Student: What is the target?

Tutor: It is a DUF1659 domain-containing protein from Anaerovibrio lipolyticus, possibly just one domain of it.

Student: Here is the target sequence: MVNRTVVSSALKFGFETEEEKNGQPVIETKTISNMNGLASDEDFQAVAGEIAPLYNKIPDIVYRVDTVALEAA

And the starting minibinder, 94 residues long: SNAYIEGTIDWSDEMMNLKLDAVKDLAEAFEENGEEREVEVEDSDGNILTLAITKEGVRVRLREEDGVQTVIIPLERVLRLRRLLDIVLVPQNQ

Folding the sequences together gives this model.
């Protein structure tokens, strides 16, 4: 049996730039670290909505990024 | 309408994290005690972030090598952020 533990969580904002590479827009990212990994995706989305206006541009995508440790039981 | 102007600073990840932590603490003291406070934080590159809360909101001043930038976060957004950040930014002890 393998145990999973969320050891860190982050909220990441993606901003499309005007540049392209291989036909894809180049995406610049900004990251809010030290998020509570036990909080729901809905809570992450709500807080993202309040943080996004504080940046100088409108994010095109929002990610939740969890780092998970695996341990044998 | 003034909330739109708040997005003129290109916040680094470290400074945004420091700003959110400070805003949460300032808003908590303001809501609980009516305390109008000012705090100063420094990132690892020596940039200085100064925040002051009043009835108008949080005035954020960022000093960098290139100069100084100032924005105001409206009080209503500050209070919403404080409540959400209590849930999602700081690990809770149970």

Where is the site?

Tutor: It spans a target strand from Lys30 to Ile32, the loop that follows, and a helical stretch from Asp43 to Tyr55. All structures and binding effects here come from prediction, so they are presumably reasonable guesses rather than measurements.

Student: Binder Thr8, in a loop, only grazes target Asn56. What does Thr8Val do?

Tutor: It scores below the starting design. Valine swaps a hydroxyl for a methyl and still only grazes Asn56, so the contacts don't explain the drop.

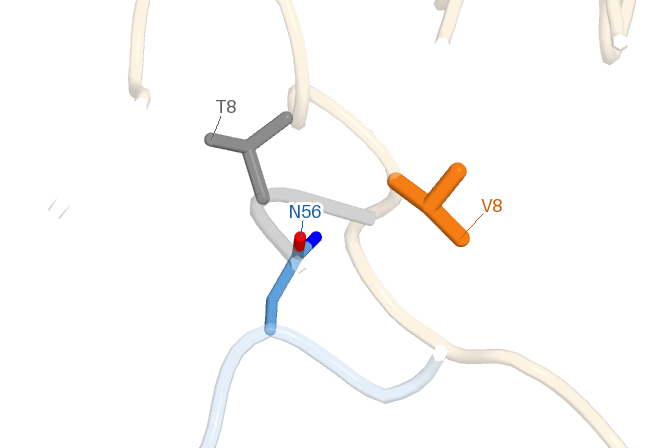
Thr8Val beside target Asn56, with the old side chain gray, the new one orange and target residues blue. The close-ups each come from a single predicted structure, whose polar contacts are dashed; the text counts only contacts that most of the models share.

Student: And Thr54Gly? The binder's Thr54 lies in its second strand, with no steady target contact.

Tutor: That is predicted to improve binding greatly, and the variant becomes the working design. Gly54 makes no steady contact either. Elsewhere, binder Val90 gains a backbone hydrogen bond to target Asn34, while binder Leu84 leaves Glu50. The effect is probably indirect, perhaps a change in how the binder's fold settles.

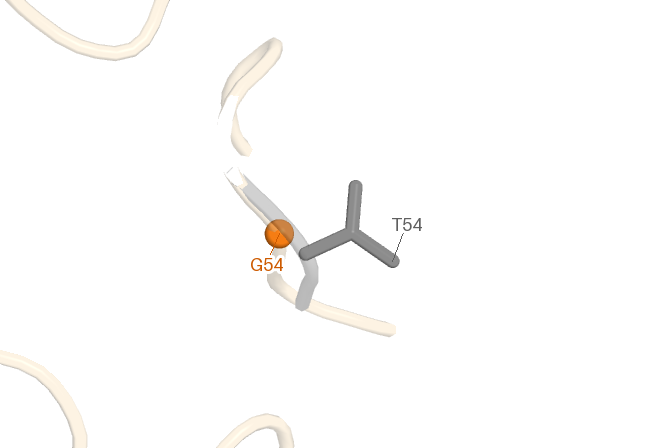
Thr54Gly, with no target residue near enough to draw.

Student: What about Glu6Phe with Leu20Trp? Loop residue Glu6 brushes target Pro53 and Leu54, and Leu20, in the first helix, rests on Ile32 and Ile51.

Tutor: The pair scores far below the working design. Phe6 meets Leu54 and hydrogen-bonds to its backbone, and Trp20 reaches Leu54 too. But binder Met16 loses Leu54, and binder Leu85 loses Val47. The larger rings may displace existing packing.

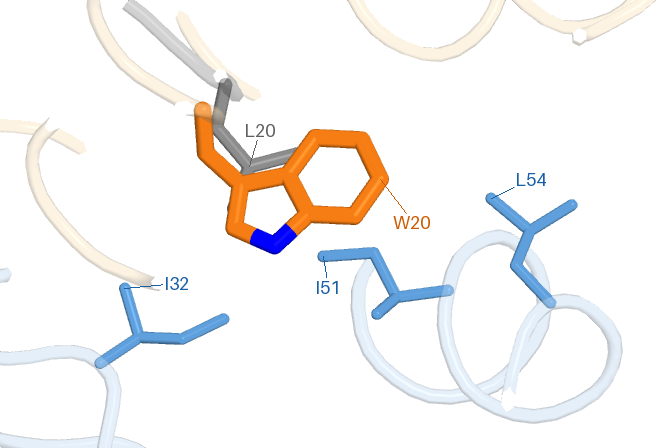
Leu20Trp with target Ile32, Ile51 and Leu54.

Student: Suppose Leu20Trp comes with Asn17His. Asn17, on the same helix, contacts target Ile32 and hydrogen-bonds to the backbone of Thr31 and Ser33.

Tutor: This is expected to reduce affinity sharply. The pose shifts, His17 has no steady contact, and Trp20 trades Ile32 for Leu54. Binder Trp11 and Asp13 also lose hydrogen bonds to the target strand. Both tryptophan variants suggest crowding, though neither isolates it.

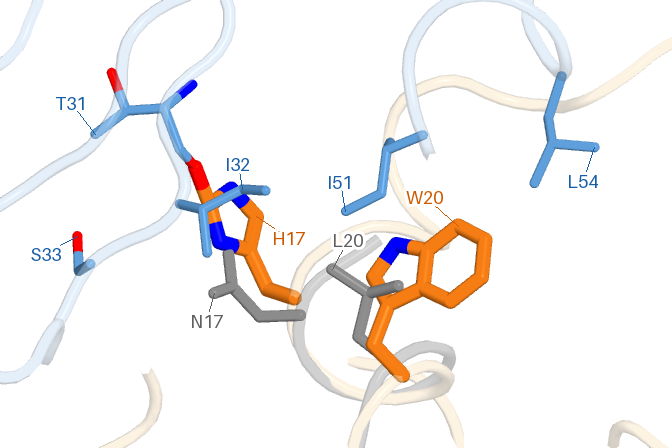
Leu20Trp and Asn17His with target Thr31, Ile32, Ser33, Ile51 and Leu54.

Student: How about Gly7His, Asp10Ala and Val90Asn, all in loops? Gly7 skims target Pro53 through Asn56. Asp10 forms a salt bridge with Lys30, near the like-charged Glu28. Val90 lies against Asn34 and Asn36, with backbone hydrogen bonds to Asn34.

Tutor: Together they are predicted to be very harmful, and the binder can no longer be placed reliably. Added bulk, a lost charge or a polar replacement for valine could each be responsible.

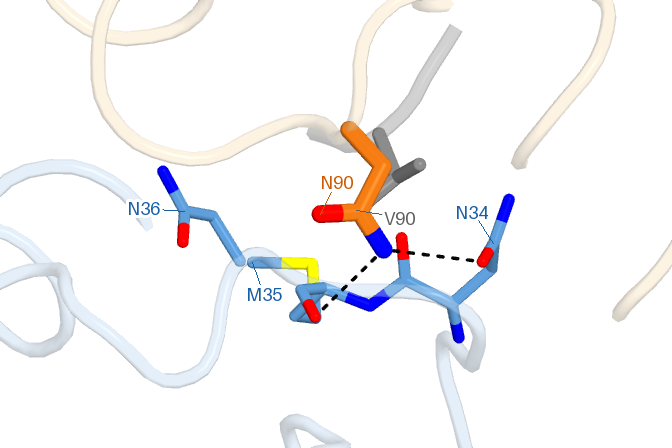
Val90Asn with target Asn34, Met35 and Asn36.

Student: Asp13, in the first helix, sits against target Lys30 and Thr31 and hydrogen-bonds to Thr31's backbone. What happens with Asp13Leu?

Tutor: Alone, it is predicted to impair binding severely, leaving no trustworthy pose. Leucine's side chain cannot accept a hydrogen bond, so the likely cost is a polar anchor on the strand's edge.

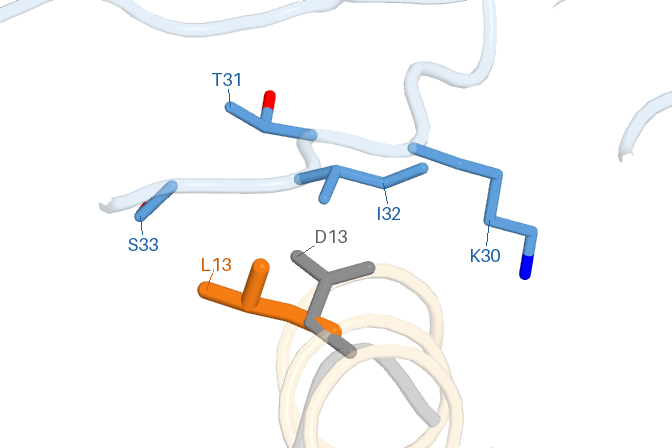
Asp13Leu with target Lys30, Thr31, Ile32 and Ser33.

Student: Consider Arg80Ala, Leu84Ile and Val90Gly. In the second helix, Arg80 forms a salt bridge with target Glu50 and Leu84 covers Ala46 and Val47. Val90 holds the Asn34 loop.

Tutor: The variant falls far below the working design in score, and its pose moves. Ala80 hardly reaches Glu50, Ile84 keeps only Val47, and Gly90 merely brushes Asn36. Several supports weaken at once, so none can be singled out.

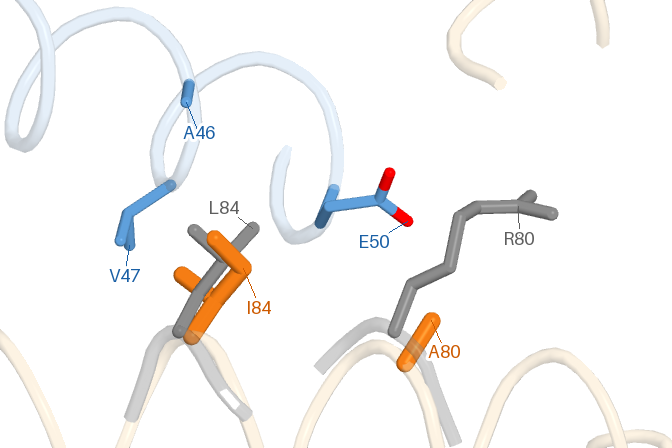
Leu84Ile and Arg80Ala with target Ala46, Val47 and Glu50.

Student: And Glu6Trp with Arg80Lys, replacing the light touch on target Pro53 and Leu54 and the partner of Glu50?

Tutor: A large reduction in affinity is expected. Lys80 keeps the salt bridge, Trp6 finds no steady partner, and binder Arg77 loses Pro53. An exposed tryptophan may be unfavorable, but the contacts explain little of so large a drop.

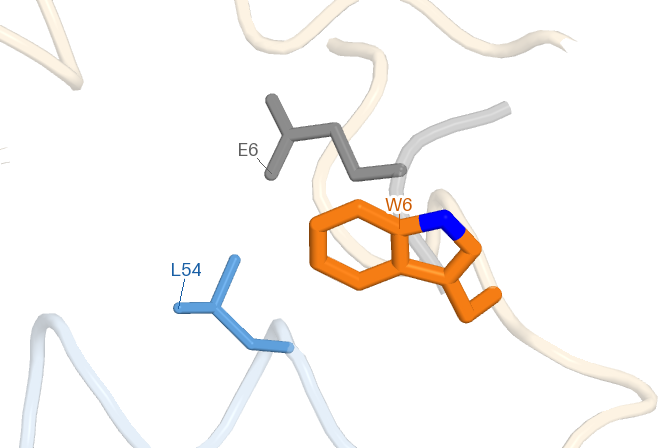
Glu6Trp with target Leu54.

Student: What if Glu6Leu accompanies Leu85Val? Leu85, in the second helix, touches target Val47.

Tutor: That scores far below the working design. Leu6 only grazes Pro53, and Val85 has no steady contact, probably because it is shorter. Binder Asn17 also loses Ile32, and Val90 loses a hydrogen bond to Asn34.

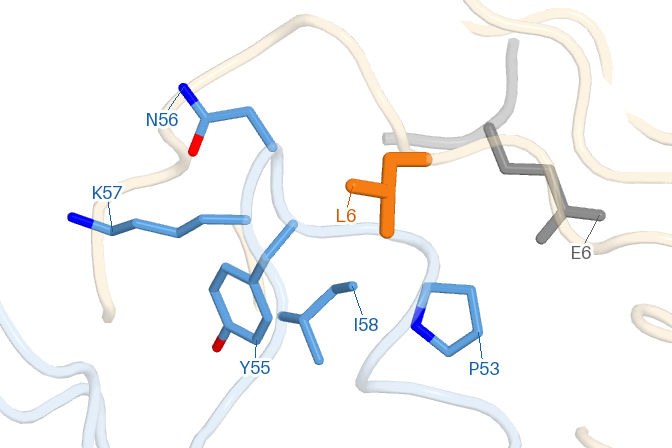
Glu6Leu with target Pro53, Tyr55, Asn56, Lys57 and Ile58.

Student: Take Asp10Glu, Asp13Glu and Val88Ile. The aspartates meet target Lys30 and Thr31. Val88, in the second helix, sits on Met35, Asp43 and Val47 and pairs its backbone with Asn36.

Tutor: Conservative as they look, they are predicted to impair binding greatly. Glu10 loses the salt bridge, Glu13 keeps Thr31 but leaves Lys30, and Ile88 trades Asp43 for Phe44. Binder Asn17 loses its hold on the strand too. Length may matter here as well as charge.

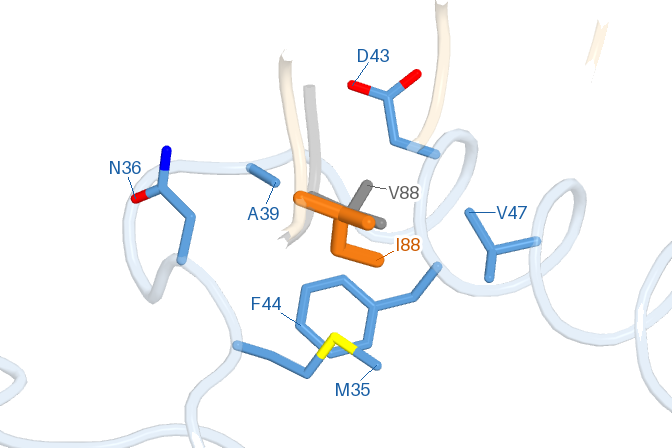
Val88Ile with target Met35, Asn36, Ala39, Asp43, Phe44 and Val47.

Student: What about Asn17Gln, Asp21Tyr and Ile87Lys? Asn17 binds the target's Thr31 to Ser33, and Asp21, a turn along, has no steady contact. Ile87, in the second helix, leans on Asp43 and makes a backbone hydrogen bond to Asn36.

Tutor: They are expected to enhance affinity, and all three enter the working design. Gln17 concentrates on Ser33, keeping that hydrogen bond, while Tyr21 adds one to Asn34. Lys87 retains the Asn36 bond and forms a salt bridge with Asp43. A positive charge plausibly suits that acid better than a hydrocarbon does, though the credit belongs to the set.

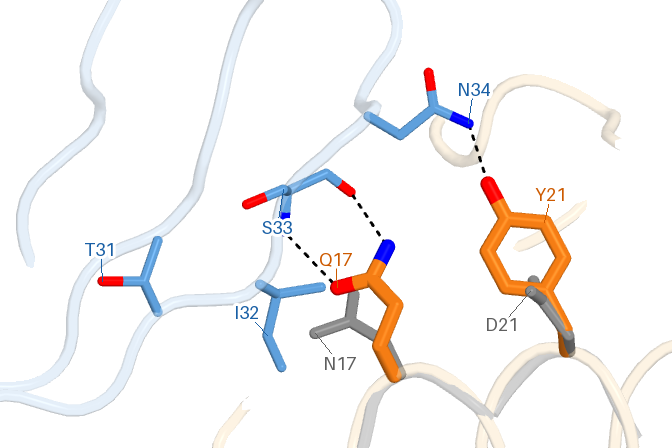
Asn17Gln and Asp21Tyr with target Thr31, Ile32, Ser33 and Asn34.

Student: Glu6 now has a backbone hydrogen bond with target Pro53, and Val90 lies along Asn34, Met35 and Asn36. How do Glu6Ser and Val90Gly fare?

Tutor: The prediction is that they are very harmful. Ser6 has no steady contact, and binder Asp10 loses its bridge to Lys30. Gly90 keeps the hydrogen bonds to Asn34 but loses the packing, which hints that valine's side chain matters.

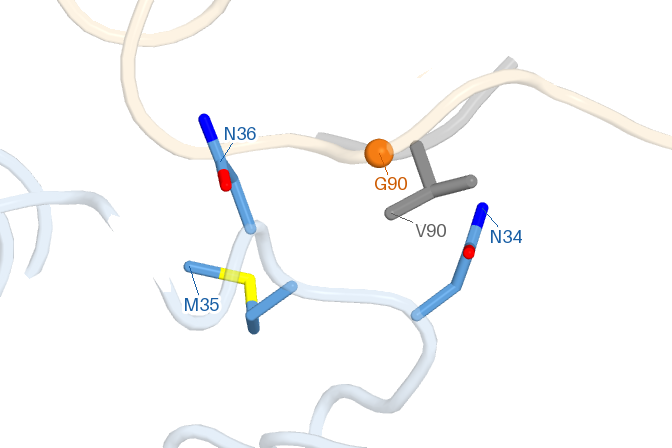
Val90Gly with target Asn34, Met35 and Asn36.

Student: And Met16Tyr with Lys87Asn? Met16, in the first helix, nestles among target Ile32, Leu54 and Tyr55, and Lys87 pairs with Asp43.

Tutor: They score far below the working design. Tyr16 loses Leu54, and Asn87 offers Asp43 a hydrogen bond in place of the salt bridge. Binder Tyr21 also lets go of Asn34. A rigid ring may fit this hydrophobic patch less well than flexible methionine, and the lost charge may add to the cost.

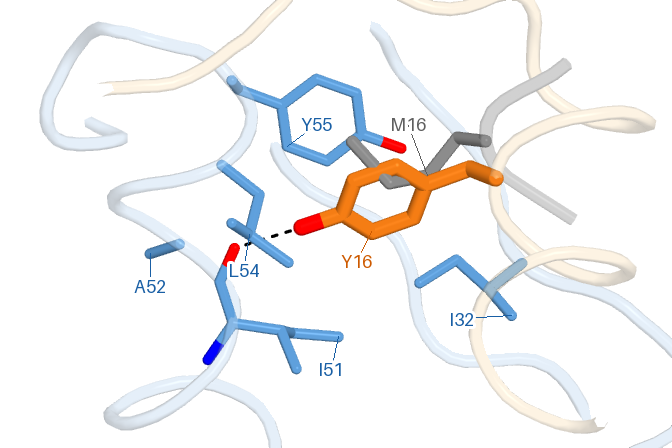
Met16Tyr with target Ile32, Ile51, Ala52, Leu54 and Tyr55.

Student: What of Thr8Val together with Lys19Phe? Thr8 grazes target Asn56, and Lys19, in the first helix, only just reaches Leu54.

Tutor: This pair is predicted to improve binding and joins the working design. Val8 settles against Asn56 and Phe19 against Leu54. Binder Trp11 gains Tyr55 and Met16 gains Ile51, although Asp10 loses its salt bridge. Since Thr8Val alone scores below the starting design, Phe19 extending the hydrophobic cluster is a tempting explanation, but the background differs too.

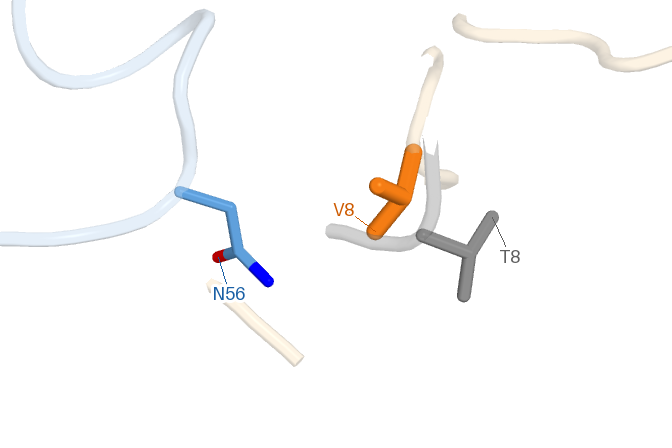
Thr8Val with target Asn56.

Student: Loop residue Ile9 has only a faint contact with target Leu54. What does Ile9Gln do?

Tutor: It is expected to reduce affinity. Gln9 gains a backbone hydrogen bond to Lys30, but binder Ile5 leaves Pro53, Val8 moves from Asn56 to Tyr55, and Trp11 loses its hydrogen bond to Leu54. Isoleucine may help hold this loop in shape.

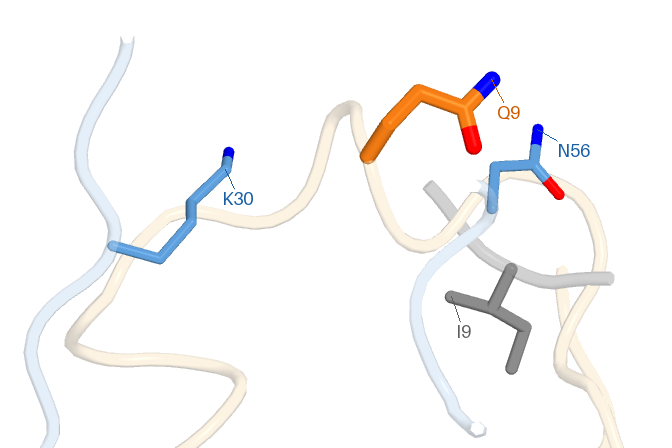
Ile9Gln with target Lys30 and Asn56.

Student: How about Gln17Glu, Leu84His and Val88Phe? Gln17 bonds to target Ser33, Leu84 now covers Ala46, Val47 and Glu50, and Val88 sits on Met35, Asp43 and Val47.

Tutor: The combination scores below the working design. Glu17 loses the hydrogen bond, and His84 keeps only Ala46. Phe88 reaches further, to Leu11, Ile32 and Phe44, yet binder Tyr21 and Val90 lose their bonds to Asn34. The ring may wedge that region away from the target loop.

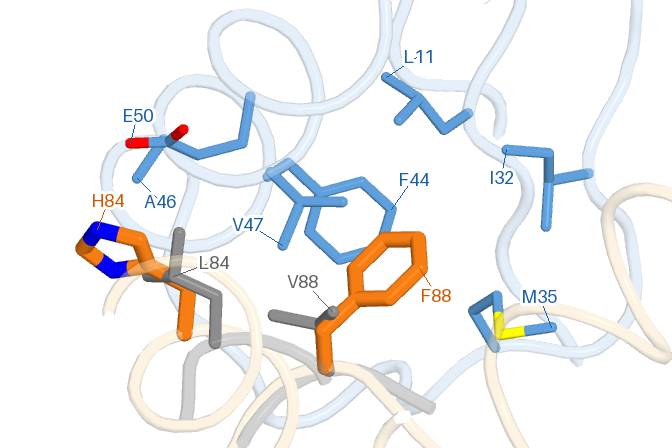
Val88Phe and Leu84His with target Leu11, Ile32, Met35, Phe44, Ala46, Val47 and Glu50.

Student: And Arg77Lys with Leu84Asn? Arg77, in the second helix, forms a salt bridge with target Glu50, and Leu84 covers Ala46, Val47 and Glu50.

Tutor: These are predicted to be harmless, scoring about level, and the working design stays as it is. Lys77 scarcely reaches Glu50, while Asn84 keeps Ala46 and Val47. New contacts from binder Leu85 to Val47 and Val88 to Phe44 may compensate.

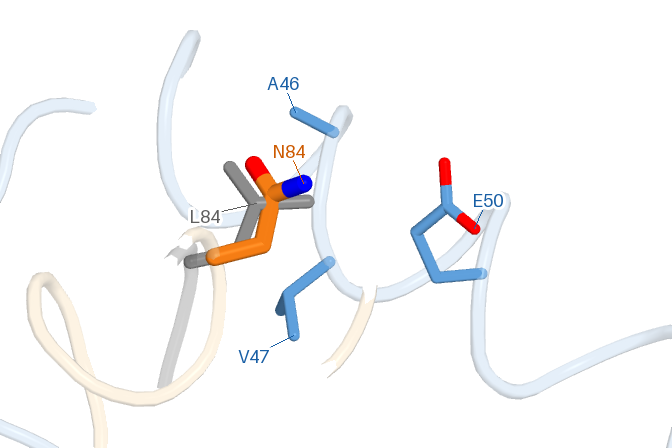
Leu84Asn with target Ala46, Val47 and Glu50.

Student: Which design is best overall?

Tutor: The one carrying Thr8Val, Asn17Gln, Lys19Phe, Asp21Tyr, Thr54Gly and Ile87Lys. It scores far above the start, and its interface is predicted with confidence.

Its sequence is: SNAYIEGVIDWSDEMMQLFLYAVKDLAEAFEENGEEREVEVEDSDGNILTLAIGKEGVRVRLREEDGVQTVIIPLERVLRLRRLLDKVLVPQNQ

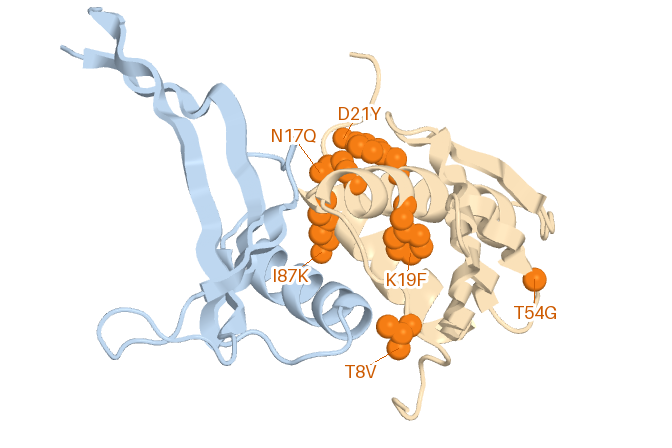
The final complex, with the target pale blue, the binder pale orange and side chains that differ from the start as orange spheres.

Student: So what does this target want from a binder?

Tutor: The predictions favor hydrophobic side chains over target Ile32, Ile51, Leu54 and Tyr55, supplied by binder Trp11, Met16, Phe19 and Leu20. Along the target's strand and loop they favor hydrogen bonding, most clearly from binder Asp13, and also from Gln17 and Tyr21. Binder Val88 and Val90 offer compact packing and backbone bonds around target Asn34 to Asn36. Positive charges at binder positions 80 and 87 complement target Glu50 and Asp43, while 77 and 84 seem more tolerant. Away from the interface, glycine is favored at binder position 54.

They disfavor leucine at binder position 13 and glutamine at 9. Less certainly, since these changes come with others, they argue against large rings at 16, 20 and 88 and against replacing Glu6 or Val90. An added contact seems to help little when it dislodges its neighbors.